User: The target is a DUF6998 domain-containing protein from Erythrobacteraceae.

Target sequence: MTQKHATQTIKEGLADALDELEDPDRNGKKPTLNGQWLGALGEHLVAKAYRATHAGHRVEQYDLEFGAENIEVKSTQADRITNRSLAKKRCSHVAYVRFEAVGTDLWVREMYIRRRGKPGDRPNDPENPRVSEKDRRDLLPSPDGFMIDLRKLSEDPWG

Starting minibinder: MTEEERQARIAELKAEADVLEDEFVYLAWRLVDLGQDEIVDRFEPEQDRLIDAVDAEPENLPAIIAEYRELIERVERELAEAERAHREARRRRQ

The predicted pose of the binder on its target:
């Protein structure tokens, strides 16, 4: 999505996200955060960390650009990263963001980018190992991840 | 079965599901490379449901994995047909 669209999505969904994170009746359950809000937030975080730019509204095959790199961003609050809806994306790289709610706070626990293999690269081929964990680049500022300053997002998501 | 054994079994089955996820993406990407996007559109919702089930229903992982393998077999058949048609089209152009 465009930078303007992503910024607006983040701002518009913030109050609902805070209400869900601060809901005292959750009783320790995982919050149910809006998927489009998490997607926009993940795109923003990767764009900032990797210094990538949004690809624009008319580009549906990936989310971000960095030089010749076309980057698809996959965001989740699940306990593991998956390759949901990746097959039709015409991207050279995939960036992943995994969120975790801890109490009333939202954390990024994994954020990394990897080069995508080519069509024809066989997964798990011992003689031709596909591009894998060895080719990924960690984008986290520390091993434990970081807490998102949600208050600052409402003021200046890019600052 | 002990709880440690149960958790180890779940981890093994989840690792197997990860391999099947990678295999699906590989096969589907080959279909896209052959211009068969519509075939991939039919299969992606099924993969997405299975991804969700792996996380949501660890007690059902053997059945989920069996269903995932059946999906892979169907995608493999579609890819084989698409590759055959592609080779036939190339031969006629020569």

Model: Every structure and change in binding described here is a prediction, and none is a measurement.

User: What does the first trial, V25→T in the binder's first helix, do?

Model: Predicted binding is essentially unchanged. V25 only grazes the target's N83, L86 and R116, and the similarly sized threonine brushes N83, L86 and A87. Such light contact may explain why a hydroxyl matters so little. The starting design remains the template, meaning the best design so far, on which each swap is made.

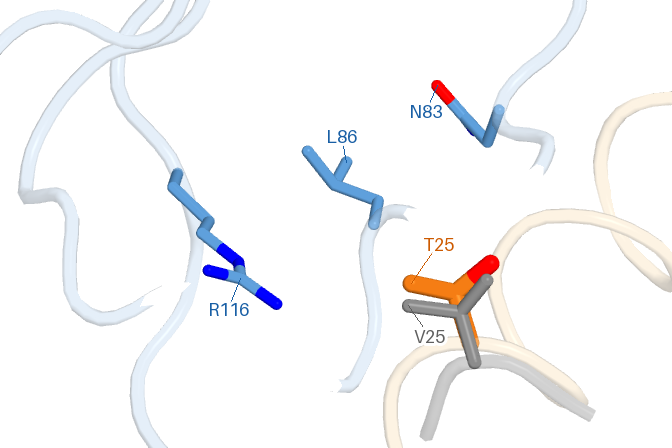
V25→T near the target's N83, L86 and R116, with the old side chain gray, the new one orange and target residues blue. Each close-up shows one of several predicted models, with close polar atoms joined by dashes; the discussion ignores those that don't recur across predictions.

User: And E23→L, in the same helix?

Model: Predicted affinity stays about level, so the template stands. The glutamate skims the target's P123 and the leucine skims R122, suggesting a peripheral position. Binder Y26 gains a hydrogen bond to the target's D121 backbone, without evident benefit.

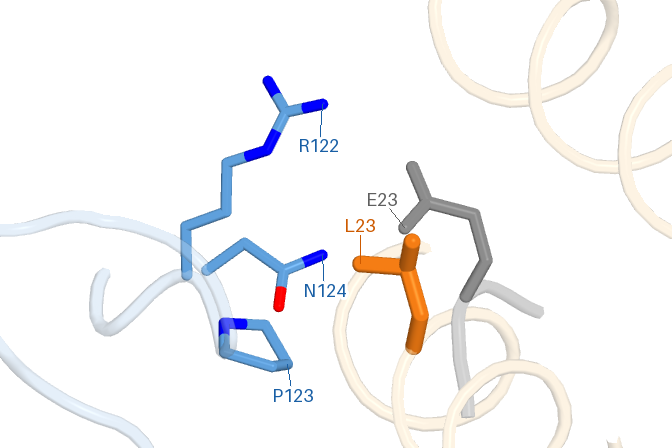
E23→L with the target's R122, P123 and N124.

User: What about V32→E?

Model: The swap is computed to be unfavorable and is dropped. V32 rests against the target's K88, and its backbone hydrogen-bonds to R90. Glutamate might seem suited to those basic neighbors, but the variant has no reliable modelled placement. Possibly the site needs a nonpolar group against the lysine's hydrocarbon stem.

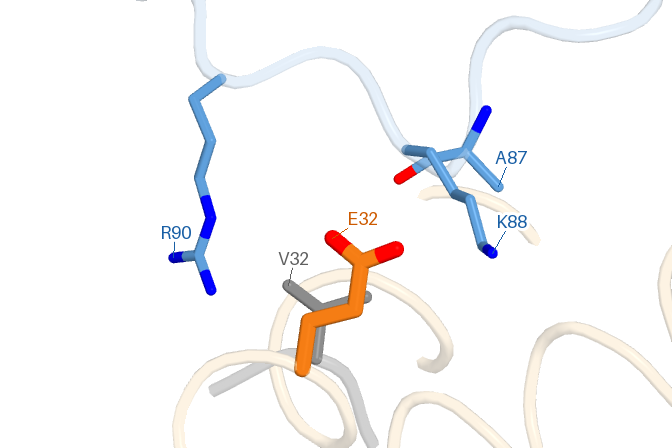
V32→E with the target's A87, K88 and R90.

User: Suppose W29→F in the first helix is paired with D52→E in the second.

Model: Predicted affinity is lower, and neither is kept. W29 lies across the target's loop from R116 to P119, while D52 forms a salt bridge with the target's R84. A smaller ring could cover less of the loop, or a longer acid could misalign the bridge. With both changed and the binding geometry uncertain, the cause stays open.

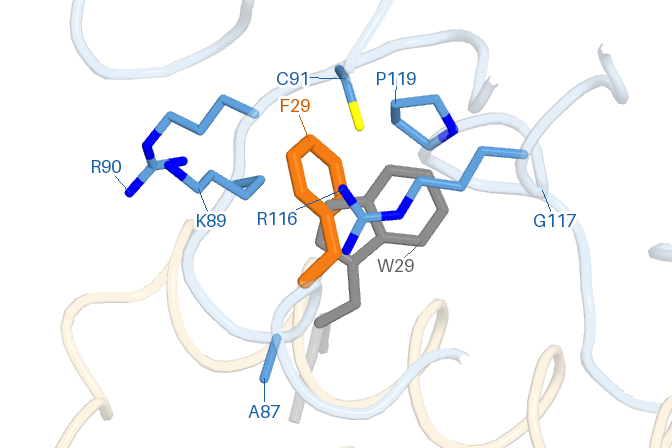
W29→F amid target residues including A87, R90, R116, G117 and P119.

User: How does D52→P fare alone?

Model: It reduces predicted binding and is discarded. Proline cannot make the aspartate's salt bridge with the target's R84, and it tends to distort helices. Either could be responsible, as no dependable bound arrangement emerges.

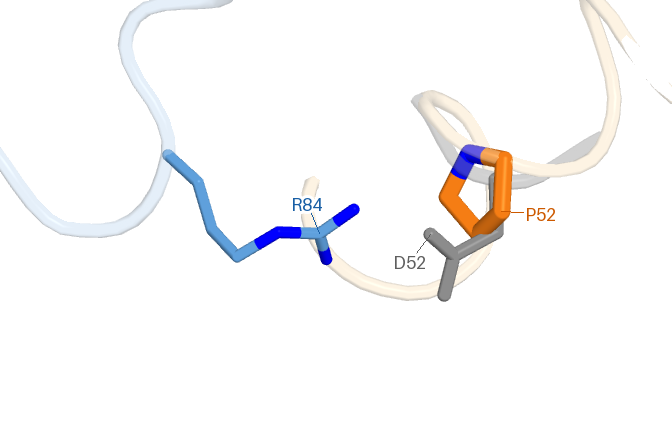
D52→P, laid onto the earlier design's pose, with the target's R84.

User: What happens with E21→L, back in the first helix?

Model: Predicted affinity is lower, so the template holds. E21 pairs with the target's R80, sits against T82 and N83, and hydrogen-bonds to the N83 backbone. The variant's position on the target is unresolved, but leucine's side chain can make neither polar interaction, which plausibly accounts for the loss.

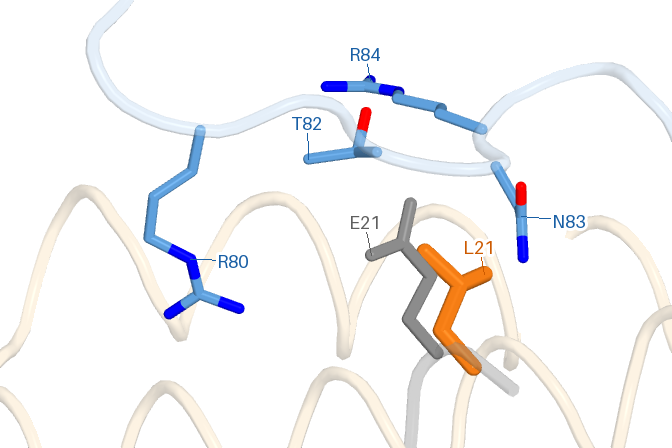
E21→L with the target's R80, T82, N83 and R84.

User: And R30→L in the first helix with D48→E in the second?

Model: Together they leave predicted binding about unchanged, and neither is adopted. R30 hardly reaches the target's G120, whereas leucine settles against P119, which binder D33 stops touching. D48 leans on the target's R84 and hydrogen-bonds to it through the backbone, while glutamate bonds to S85 instead. Binder Y26 also gains hydrogen bonds to the target's backbone at G120 and D121. The swaps could both be neutral or could offset each other.

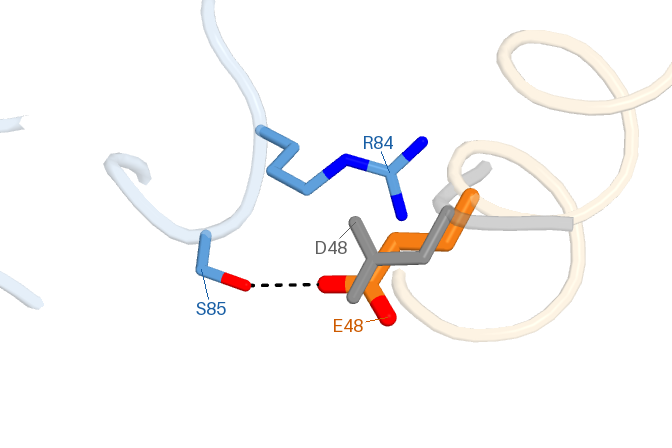
D48→E with the target's R84 and S85.

User: What does D48→K do?

Model: It is computed to be unfavorable, and the template is unaltered. The swap puts a positive charge where the aspartate meets the target's R84. Repulsion is a reasonable guess, though the modelled complex is too uncertain to show it.

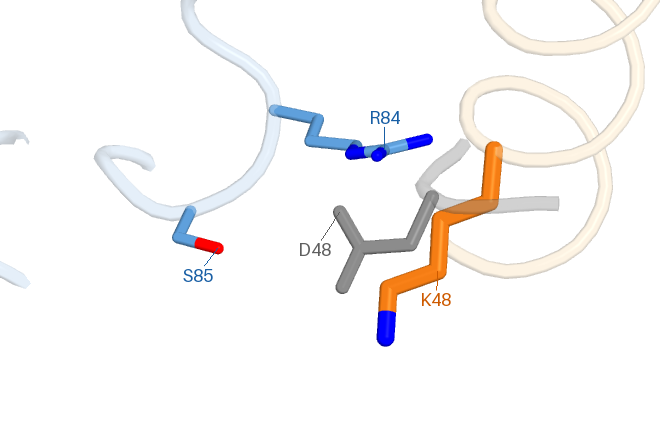
D48→K with the target's R84 and S85.

User: How about E21→D?

Model: Predicted affinity is higher, and this becomes the template. Aspartate keeps the salt bridge with the target's R80 but gives up the glutamate's contacts with T82 and N83. Meanwhile, binder Q47 gains a hydrogen bond to the N83 backbone. The shorter acid may let the helices seat better while preserving the polarity that leucine lacks.

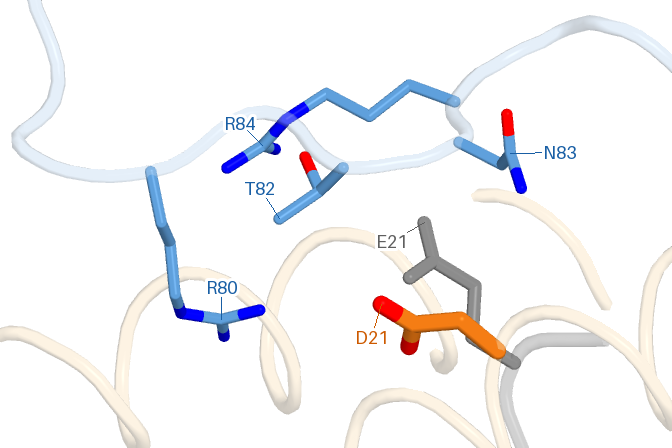
E21→D with the target's R80, T82, N83 and R84.

User: What follows from I51→R, in the second helix?

Model: Predicted binding is sharply reduced, and the swap is rejected. Isoleucine nestles against the target's T82 and R84. Arginine brings a long, positive side chain close to the target's R80 and R84, so crowding and repulsion are both plausible, but there is no trustworthy bound structure to check.

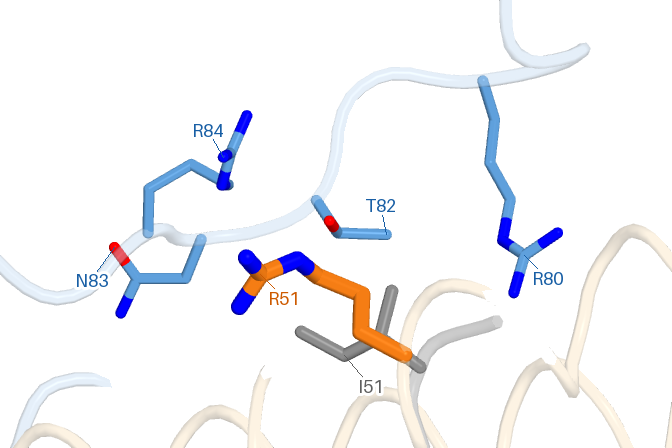
I51→R with the target's R80, T82, N83 and R84.

User: And Y26→F in the first helix plus E44→H in the second?

Model: Predicted affinity hardly moves, so the template stays. Y26 spans the target's G120 to P123, while phenylalanine retains only P123. E44 lightly touches the target's S85, L86 and A87, and histidine just A87. Binder D21 trades its bridge to the target's R80 for hydrogen bonds with N83, and binder W29 leaves G117 and K118. Neither the tyrosine's hydroxyl nor the charge at 44 appears essential.

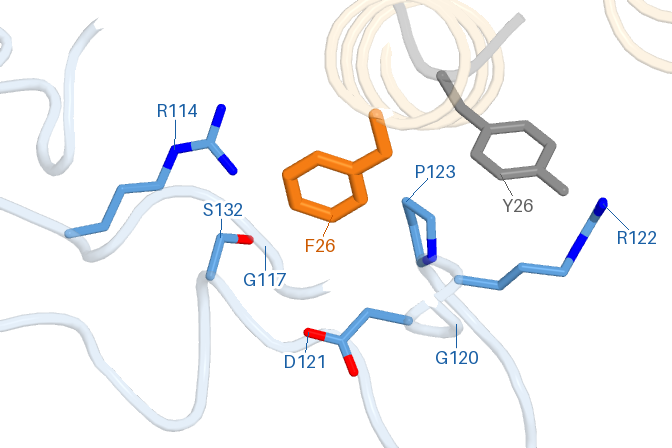
Y26→F with target residues including R114, G120, D121, R122 and P123.

User: What about D21→S together with I51→Y?

Model: The pair is computed to be strongly unfavorable and is not retained. Serine removes the charge facing the target's R80, and tyrosine puts a bulky ring where isoleucine fits against T82 and R84. The variant cannot be placed with confidence. Crowding at 51 would agree with the arginine result, but the serine may contribute too.

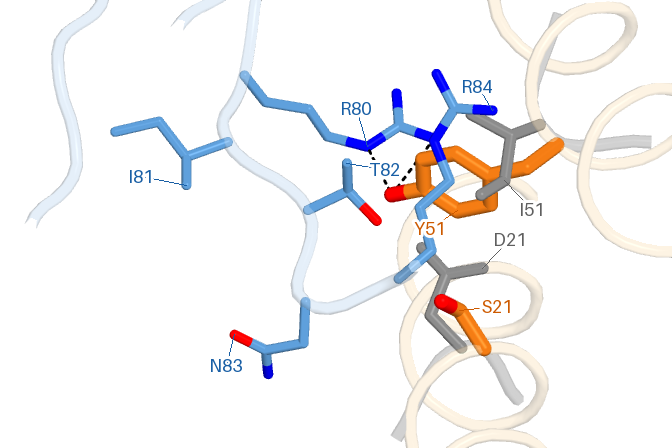
I51→Y and D21→S with the target's R80 through R84.

User: What if D48→E is made by itself?

Model: Predicted binding is improved, and E48 joins D21 in the template. The aspartate, by now salt-bridged to the target's R84, gives way to a glutamate that lies along R84 and hydrogen-bonds to the S85 backbone. Binder D21 switches from the target's R80 to hydrogen bonds with N83, and binder W29 loses G117 and K118.

The extra reach may suit this loop while keeping a negative charge near the arginine. The earlier trial of this swap included R30→L and still had E21, so either difference could explain its level outcome.

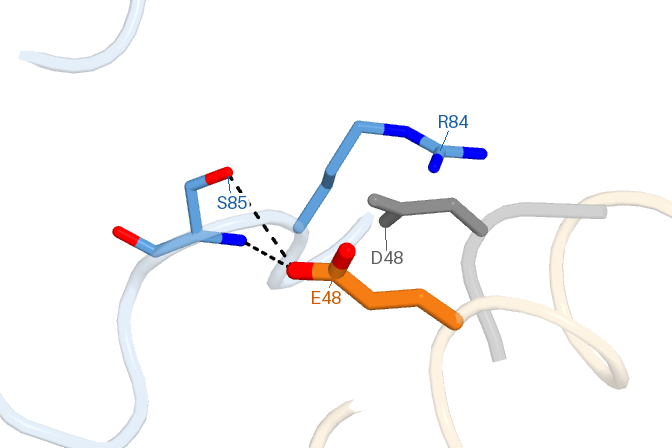
D48→E with the target's R84 and S85.

User: How do Y26→M and A28→L do, both in the first helix?

Model: Predicted affinity is higher, and both are carried forward. Y26 at this point contacts the target's G117 and K118, whereas methionine lies against R130. Leucine keeps the alanine's contact with the target's A87 and offers more nonpolar surface. Some contacts disappear, including binder V32's with the target's R90 and a backbone hydrogen bond between binder W29 and the target's R116. Better nonpolar fit may outweigh those losses, but neither swap can be credited alone.

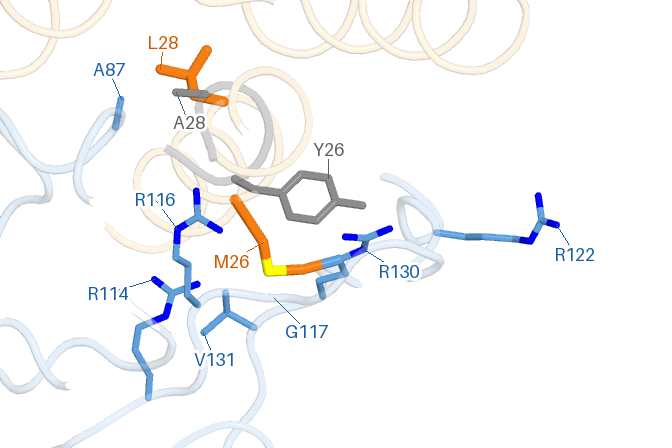
Y26→M and A28→L with target residues including A87, G117, R130 and V131.

User: And D37→E, in the second helix?

Model: Predicted binding is much the same, and the template keeps D37. Both acids form a salt bridge with the target's R90, whose flexibility probably accommodates either length. Binder M26 picks up the target's V131, while binder V32 loses K88.

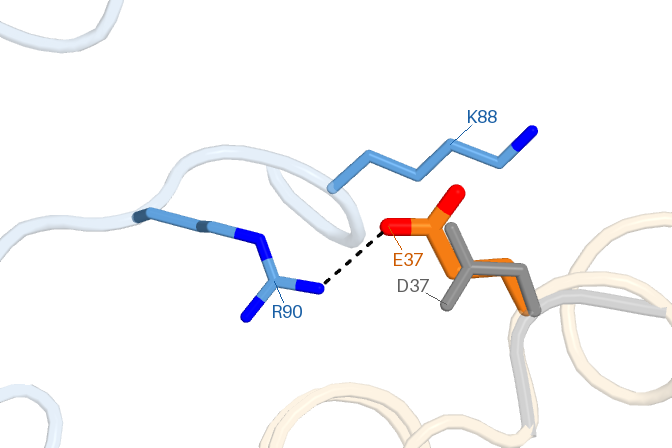
D37→E with the target's K88 and R90.

User: What comes of E23→Q with E76→Q, which is in the third helix?

Model: The pair is computed to be roughly neutral and is left out. E23 grazes the target's P129 and V131, and E76 its P123 and N124. The glutamines keep only faint contact with P129 and N124, respectively. Binder M26 gains the target's V131 and binder V25 loses L86. Both charges seem too peripheral to matter much.

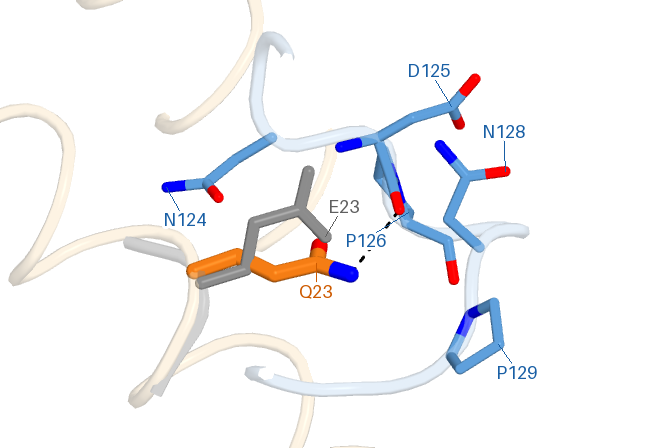
E23→Q with the target's N124, D125, P126, N128 and P129.

User: What does V54→R do in the second helix?

Model: Predicted affinity is far lower, so V54 stays. Valine sits against the target's R80, but arginine only brushes I81 and T82. The target's R80 also loses its salt bridge with binder D55 and its backbone hydrogen bond with binder I51. New contacts elsewhere, such as binder K14 with R80, do not compensate. The added bulk and positive charge probably disrupt the arrangement around R80.

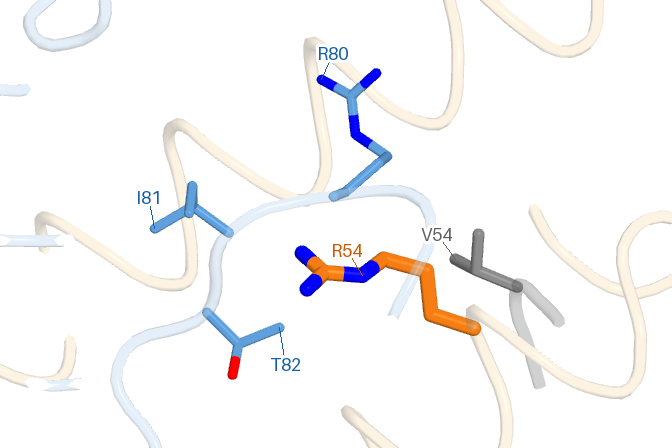
V54→R with the target's R80, I81 and T82.

User: Which design comes out best overall?

Model: The one carrying E21→D, Y26→M, A28→L and D48→E. Its predicted binding is greatly improved over the start, and its interface is modelled with confidence.

Final sequence: MTEEERQARIAELKAEADVLDDEFVMLLWRLVDLGQDEIVDRFEPEQERLIDAVDAEPENLPAIIAEYRELIERVERELAEAERAHREARRRRQ

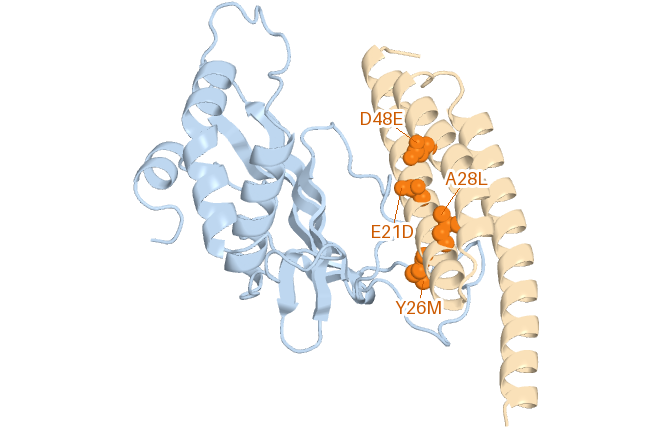
The final complex, with the target pale blue, the binder pale orange and side chains that differ from the start as orange spheres.

User: So what does this target want from a binder?

Model: The predictions favor acids facing its basic side chains. In the final model, binder D18 and D55 pair with the target's R80, D22 with R114, D33 with R116, D37 with R90, D41 with K88, and D52 with R84. Most of these are never varied, so their individual worth is unknown. Length matters at some sites: the shorter aspartate is preferred at binder 21, beside the target's N83, and the longer glutamate at 48, along R84, while 37 accepts either.

Between the charges, the predictions favor nonpolar contact. Compact, branched binder residues suit the target's basic side chains, with I51 against T82 and R84, V54 against R80, and V32 against K88. Binder W29 covers the target's L86, A87, V94, R114 and R116, and M26 and L28 are favored as a pair, against R130 and A87. Binder positions 23, 25, 44 and 76 appear to tolerate the swaps tried.

The predictions argue against positive charge at binder 48, 51 or 54, leucine at 21, glutamate at 32 and proline at 52. A large ring at 51 and a smaller one at 29 are also suspect, though each is tested only alongside another swap.